Researcher: The target is fungal mitochondrial monothiol glutaredoxin-5: MFARAGLRTLLAQRRSLSDEARKLIDDAVNKNTLVVFMKGSPEAPQCGFSRAVCQILEVQGVPREKIMSFNCLEDPELREGIKEYSDWPTIPQVYVKGEFVGGCDIMISMHQSGELEKLLVAEGLAEELPPLAEEK

The starting nanobody, numbered sequentially, is: EVQLVESGGGLVQPGGSLRLSCAASDYAANAPQMGWYRQAPGKGREFVAAIFMGYFLIYADSVKGRFTISRDNSKNTVYLQMNSLRAEDTAVYYCAATLDEDEYYYYWGQGTQVTVSS

Structure prediction before any mutation:
Amino acid sequence: MFARAGLRTLLAQRRSLSDEARKLIDDAVNKNTLVVFMKGSPEAPQCGFSRAVCQILEVQGVPREKIMSFNCLEDPELREGIKEYSDWPTIPQVYVKGEFVGGCDIMISMHQSGELEKLLVAEGLAEELPPLAEEK
Amino acid sequence: EVQLVESGGGLVQPGGSLRLSCAASDYAANAPQMGWYRQAPGKGREFVAAIFMGYFLIYADSVKGRFTISRDNSKNTVYLQMNSLRAEDTAVYYCAATLDEDEYYYYWGQGTQVTVSS
Repeated sequence: MFARAGLRTLLAQRRSLSDEARKLIDDAVNKNTLVVFMKGSPEAPQCGFSRAVCQILEVQGVPREKIMSFNCLEDPELREGIKEYSDWPTIPQVYVKGEFVGGCDIMISMHQSGELEKLLVAEGLAEELPPLAEEK
Repeated sequence: EVQLVESGGGLVQPGGSLRLSCAASDYAANAPQMGWYRQAPGKGREFVAAIFMGYFLIYADSVKGRFTISRDNSKNTVYLQMNSLRAEDTAVYYCAATLDEDEYYYYWGQGTQVTVSS
């Protein structure tokens, strides 16, 4: 009863091979506002592209505690599973409110254009500038 | 083959400047990431600066405002302009590149010594 019945449909292996990983990824990206699948952690990125994504988020003012991160170097099934989940071939990968935003190149582009700031502020991940030019 | 050759290291007084160069072979012409790391005596190799896709720059906090990374794509050369040098910047500086956005491989130069001493 244990076998996950994965053996019952070997021809559907593509589903069974990633079923557990797909469910975990789906739960993670839908239960957390900001998710980053990366090499290393925000405290200790282990590749340059992951470091760049983390520095972009830091410059944008995202508190570290709002970043739900997964270290793909510790979990080869996750590393390959996230690429299948997103249909994106590389790490890191950034998700906001369950939507795949992009990898490092897209994060750089959105950071440069100001689109990332708008997204992060709209989702409560970064502090708004005091709108308050106000007199108070 | 990917080859990275650093130059420009040397002895300099505190407050001085140096410019490091990293000549990259043609195989690295479109490297999505190139950068500089350094290793001080008794310490591990640490990140200094990187350039992504030829235009996006990141720096370690310890060098922001003092160091500038740049790339001349026509010469396939990456530079590190180091100003306001301090004793703590003494290290072997390594050029690094990856051709693979999944970063299975980093390529490293031989290193160039920078010594900041009065």

Modeller: All structures and outcomes here come from a structural model, so they are plausible predictions that remain untested.

Researcher: What does the first step, p.Tyr59Lys/p.Asp102Pro, do?

Modeller: Binder Tyr59 in CDR2 grazes target Gln55. Asp102 in CDR3 forms salt bridges with target Lys39, Arg79 and Lys83, plus hydrogen bonds involving both backbones. The pair ranks far worse. No reliable pose emerges; losing the charge and constraining the loop with proline may contribute, but neither substitution is isolated.

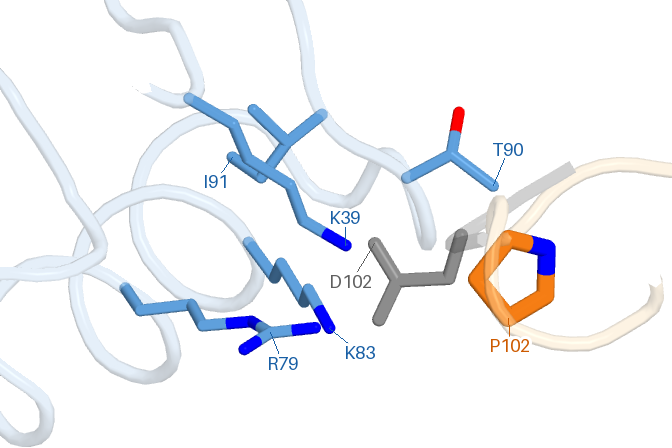
Binder p.Asp102Pro, old side chain gray and new orange, with target residues including Lys39, Arg79 and Lys83 in blue. Only one of the repeated predictions is pictured each time, with dashes for its possible hydrogen bonds; some don't hold up in repeat predictions, and the text doesn't count them.

Researcher: And p.Gln33Glu in CDR1?

Modeller: The glutamine rests against target Gly48 and Phe49. The modelled interaction gets stronger, making this the running best. Glu33 keeps the Phe49 contact, while binder Asp102 gains a backbone hydrogen bond to target Arg79, and binder Tyr104 meets target Cys47. The benefit may be indirect.

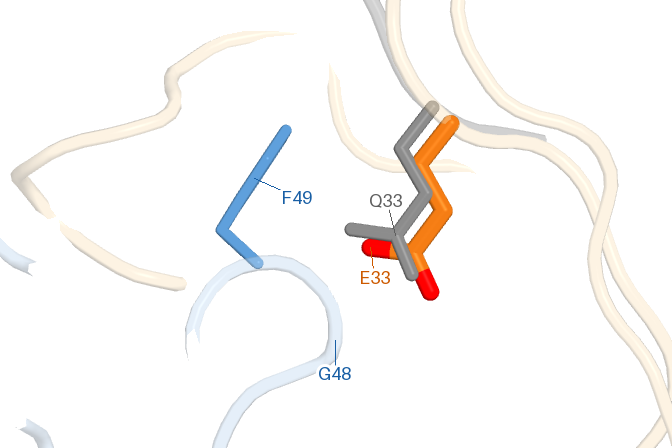
Binder p.Gln33Glu with target Gly48 and Phe49.

Researcher: What about p.Met53Phe/p.Glu101Met?

Modeller: Met53 in CDR2 touches target Asp105; Glu101 in CDR3 touches target Phe49 and Thr90. This ranks better, and both carry forward. Phe53 adds target Ile108, while Met101 retains Phe49. Extra nonpolar packing and removing a charge beside an aromatic ring could each help.

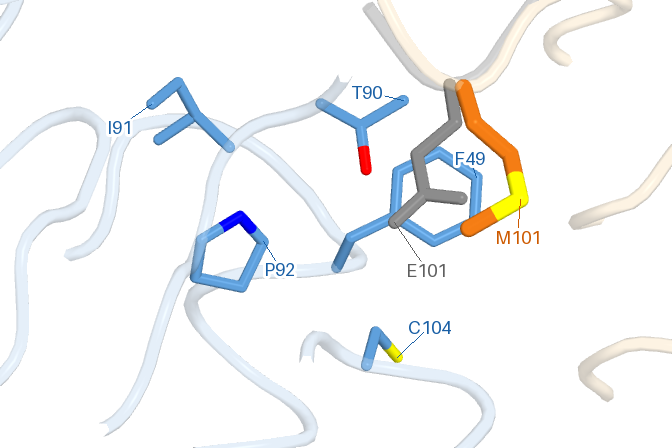
Binder p.Glu101Met with target Phe49 and Thr90.

Researcher: How does p.Phe52Leu/p.Tyr104Asp fare?

Modeller: Phe52 in CDR2 covers target Gly48, Phe49, Ala52 and Ile108; Tyr104 in CDR3 lies against target Lys39 and Cys47. The pair comes out ahead in the prediction and becomes the running best. Leu52 keeps only Gly48 and Phe49, while Asp104 forms salt bridges with target Lys39 and Arg79. Another acid probably suits that basic patch.

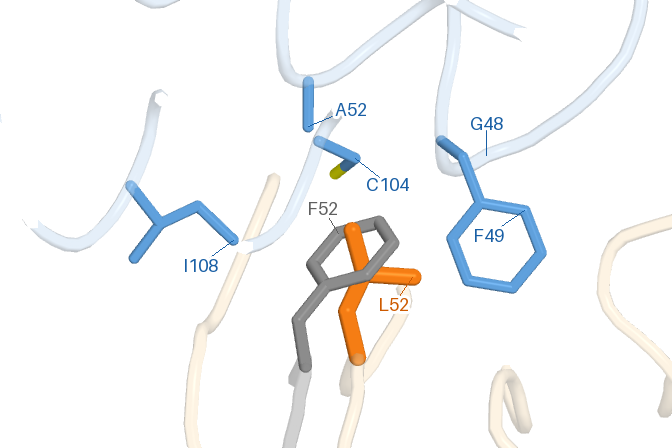
Binder p.Phe52Leu with target Gly48, Phe49, Ala52 and Ile108.

Researcher: And p.Phe56Val/p.Tyr106Leu?

Modeller: Phe56 in CDR2 contacts target Ile56 and Ile108; Tyr106 in CDR3 hydrogen-bonds to the target's Gly48 backbone. This ranks worse. Valine reaches only Ile108, and leucine makes no lasting contact. Either shorter side chain could explain the decline.

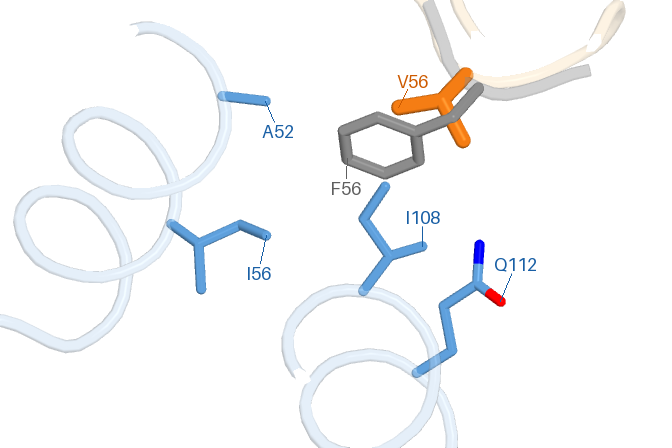
Binder p.Phe56Val with target Ile56 and Ile108.

Researcher: What happens with p.Glu33Trp?

Modeller: In the running best, Glu33 touches target Phe49 and hydrogen-bonds to the Gly48 backbone. The modelled interaction gets weaker. Tryptophan lies against both but loses the bond, and binder Leu52 and Ile58 lose contact with Gly48, suggesting that its bulk displaces neighbours.

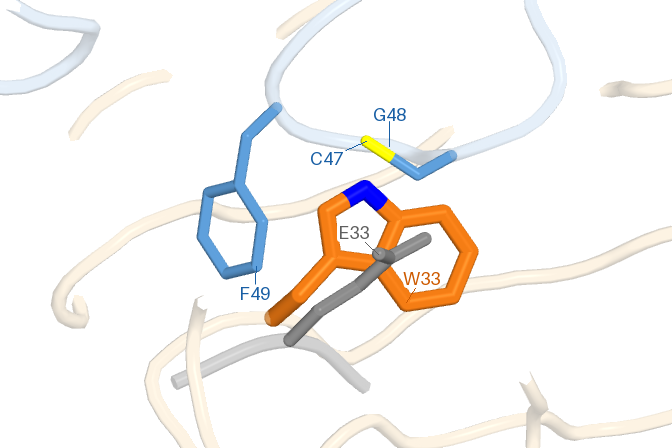
Binder p.Glu33Trp with target Cys47, Gly48 and Phe49.

Researcher: And p.Asp102Ile/p.Tyr106Arg?

Modeller: Binder Asp102 now pairs with target Arg79 and Lys83, while Tyr106 bonds to target Gly48. The variant comes out behind in the prediction. Isoleucine trades the salt bridges for contact with target Pro89, and arginine only brushes target Cys47 and Gly48. Lost polar contacts are the likely cost.

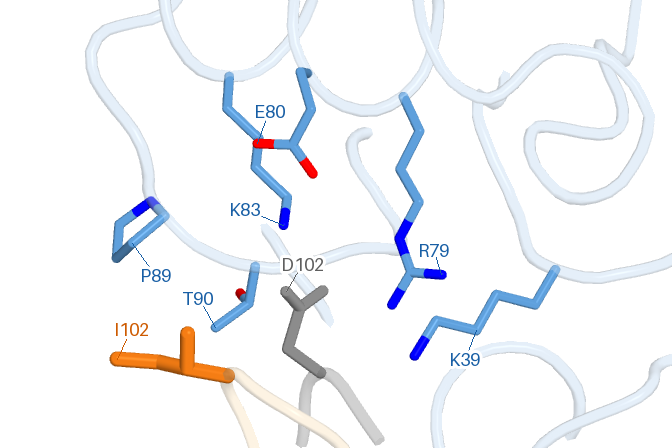
Binder p.Asp102Ile with target Arg79, Lys83 and Pro89.

Researcher: What does p.Phe56Tyr do?

Modeller: The phenylalanine sits against target Ile56 and Ile108. The ranking is essentially unchanged, so the running best stays. Tyrosine keeps both contacts, and its hydroxyl apparently adds little.

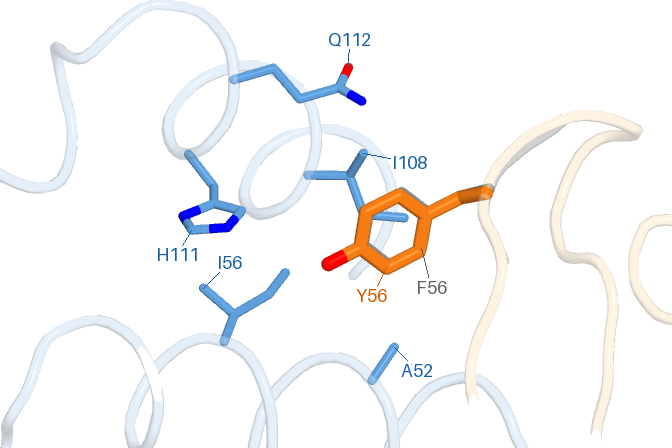
Binder p.Phe56Tyr with target Ile56 and Ile108.

Researcher: And p.Leu52Phe/p.Phe56Tyr together?

Modeller: Binder Leu52 touches target Gly48 and Phe49, and Phe56 those same isoleucines. This ranks about level and is not kept. Phe52 regains target Ala52 and Ile108, and Tyr56 adds target His111 and Gln112, but binder Glu33 and Met101 lose hydrogen bonds. Since restoring Phe52 changes little, Asp104 probably supplied the earlier gain.

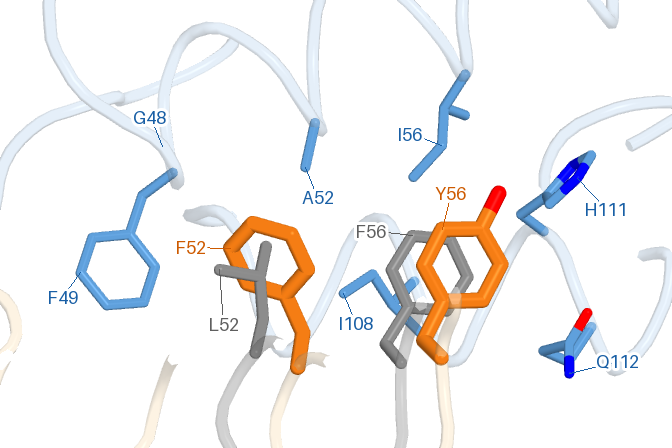
Binder p.Leu52Phe/p.Phe56Tyr with target Phe49, Ile108, His111 and Gln112.

Researcher: How about p.Ile58Ala/p.Met101Trp?

Modeller: Ile58 in CDR2 spans target Gly48, Arg51, Ala52 and Gln55. Binder Met101 touches target Phe49 and Thr90, its backbone bonding to Lys39. The modelled interaction gets much weaker. Alanine retains only Ala52, tryptophan merely skims Phe49 and Thr90, and binder Glu33 loses its contacts. One replacement may be too small and the other too bulky.

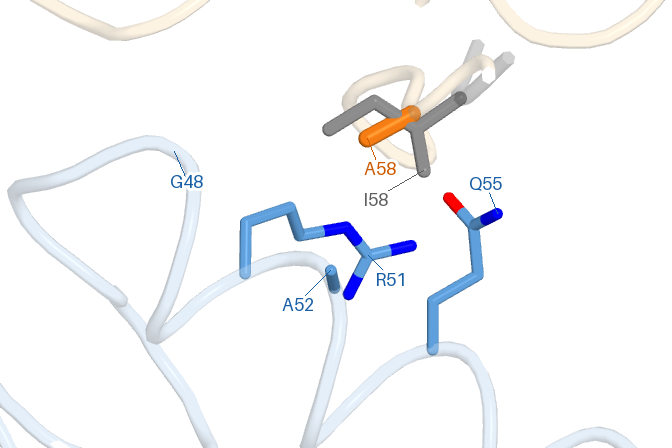
Binder p.Ile58Ala with target Gly48, Arg51, Ala52 and Gln55.

Researcher: And p.Tyr55Leu/p.Ile58Val?

Modeller: Tyr55 in CDR2 leans on target Ile108, and binder Ile58 lies along the helix bearing target Arg51. This step ranks worse. Leucine only grazes target Gln112, while valine keeps Arg51 and Ala52 but loses target Gly48 and Gln55. Reduced packing is a plausible cause.

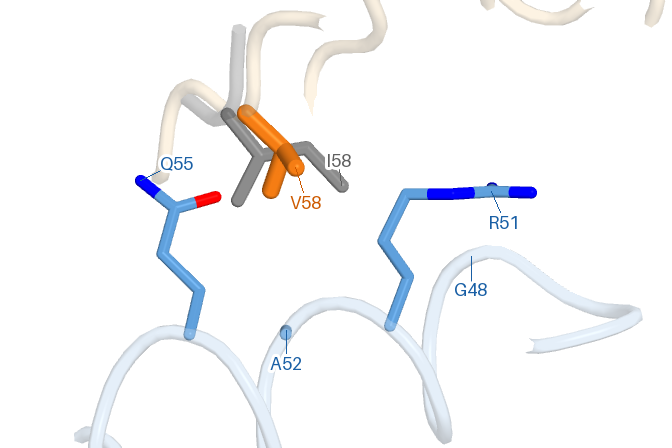
Binder p.Ile58Val with target Gly48, Arg51, Ala52 and Gln55.

Researcher: What comes of p.Phe56Leu/p.Met101Arg?

Modeller: Binder Phe56 meets target Ile56 and Ile108; Met101 meets target Phe49 and Thr90. The pair falls far behind in the prediction. Leucine loses Ile56. Arginine keeps Phe49 and gains a salt bridge to target Asp105, but loses Thr90 and the backbone bond to target Lys39. The new charge pair apparently cannot offset those losses.

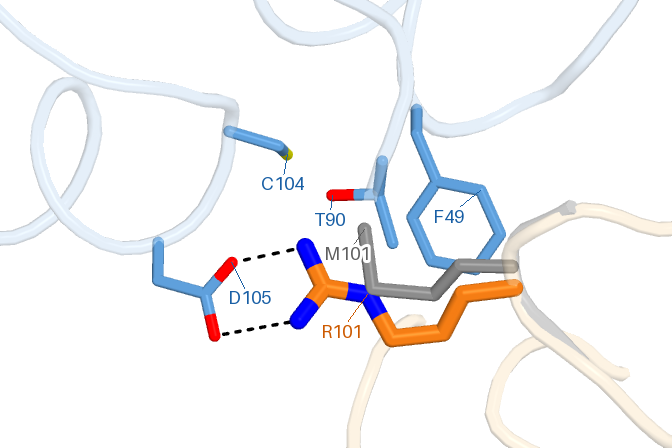
Binder p.Met101Arg with target Phe49, Thr90 and Asp105.

Researcher: And p.Ile58Leu/p.Thr98Val?

Modeller: Binder Ile58 covers target Gly48, Arg51, Ala52 and Gln55, while Thr98 in CDR3 hardly reaches target Phe49. The prediction is about even, so neither carries forward. Leucine preserves those helix contacts, probably because it matches isoleucine in size. Valine settles against Phe49 without evident benefit.

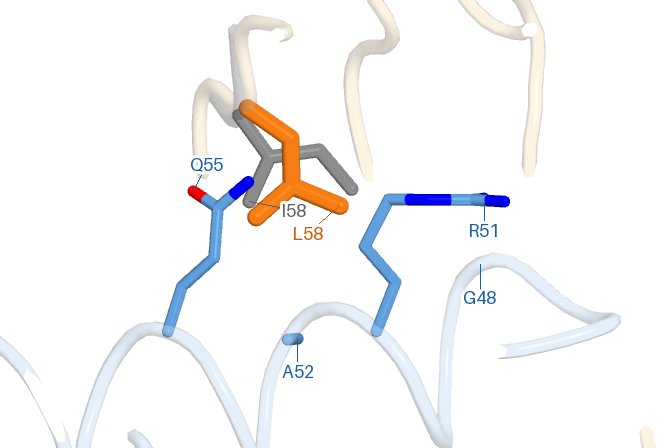
Binder p.Ile58Leu with target Gly48, Arg51, Ala52 and Gln55.

Researcher: What about p.Tyr55Ser/p.Tyr106Phe?

Modeller: Binder Tyr55 touches target Ile108, and Tyr106 bonds to target Gly48. This ranks about the same, leaving the running best in place. Serine has no stable contact, and phenylalanine just brushes target Gln46. Both original contacts seem dispensable, so the contacts alone don't explain the ranking.

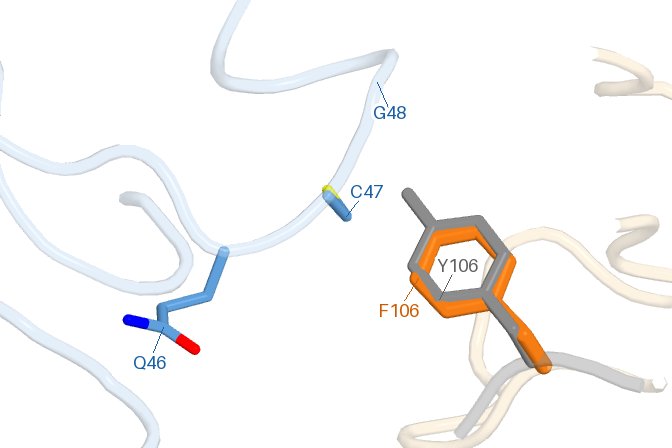
Binder p.Tyr106Phe with target Gln46, Cys47 and Gly48.

Researcher: And p.Phe56Trp/p.Asp102Asn?

Modeller: Binder Phe56 rests on the target isoleucines; Asp102 pairs with target Arg79 and Lys83 but sits near acidic Glu80. The modelled interaction holds steady, and neither is kept. Tryptophan adds target His111 and Gln112. Asparagine hydrogen-bonds with target Arg79, Lys83 and the Pro89 backbone. Those bonds, less repulsion or the larger ring may compensate for the missing salt bridges.

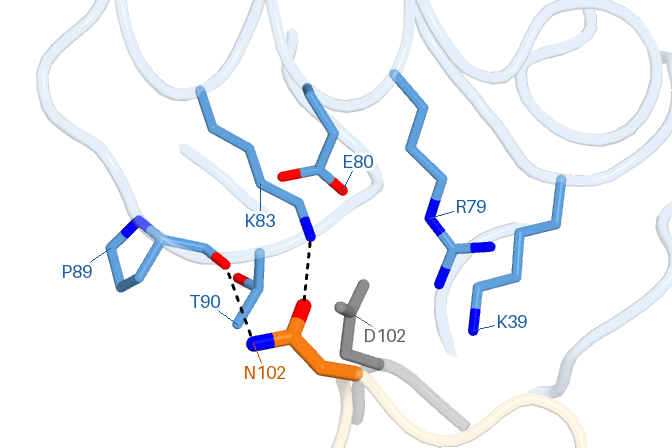
Binder p.Asp102Asn with target Arg79, Glu80, Lys83 and Pro89.

Researcher: How does p.Leu52Ala/p.Tyr106Arg do?

Modeller: Binder Leu52 sits on target Gly48 and Phe49, with Tyr106 bonding to Gly48. It ranks far worse. Both replacements make only glancing contact, and binder Glu33 and Ile58 also lose Gly48. Alanine may leave a gap, though arginine could share the cost.

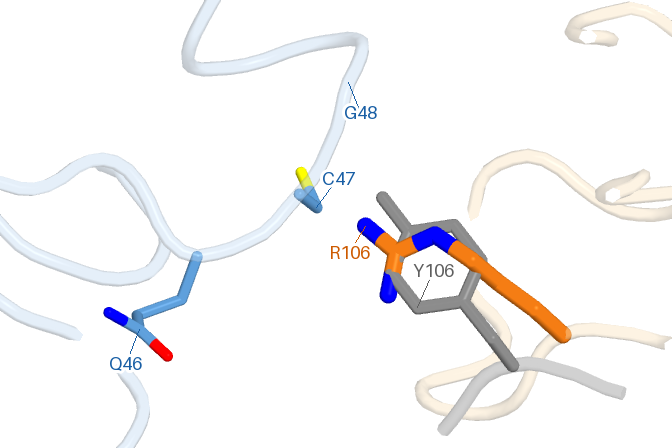
Binder p.Tyr106Arg with target Gln46, Cys47 and Gly48.

Researcher: Which design is best overall?

Modeller: The one carrying p.Gln33Glu/p.Phe52Leu/p.Met53Phe/p.Glu101Met/p.Tyr104Asp ranks far better than the start, with a confidently predicted interface: EVQLVESGGGLVQPGGSLRLSCAASDYAANAPEMGWYRQAPGKGREFVAAILFGYFLIYADSVKGRFTISRDNSKNTVYLQMNSLRAEDTAVYYCAATLDMDEDYYYWGQGTQVTVSS

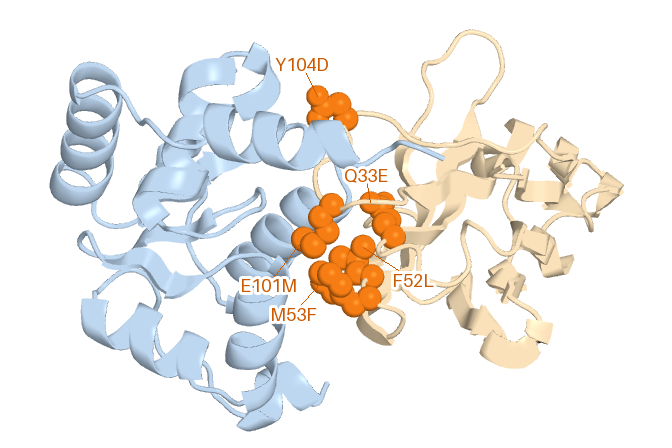
The final complex, target pale blue and binder pale orange, with substituted side chains as orange spheres.

Researcher: What does this target want from a binder?

Modeller: The predictions favor nonpolar packing around target Gly48, Phe49 and Ile108. On the binder, that means leucine or phenylalanine at 52, phenylalanine at 53, an aromatic at 56, isoleucine or leucine at 58, and methionine at 101. They also favor binder Glu33 beside the target's Gly48 backbone, and Asp104 plus aspartate or asparagine at 102 facing the target's Lys39, Arg79 and Lys83 patch. Binder position 106 accepts tyrosine or phenylalanine, and 55 tolerates serine.

They disfavor tryptophan at binder position 33. With less certainty, because the substitutions come in pairs, they argue against small residues at 52 or 58, nonaromatic ones at 56 or 106, tryptophan or arginine at 101, and proline or isoleucine at 102.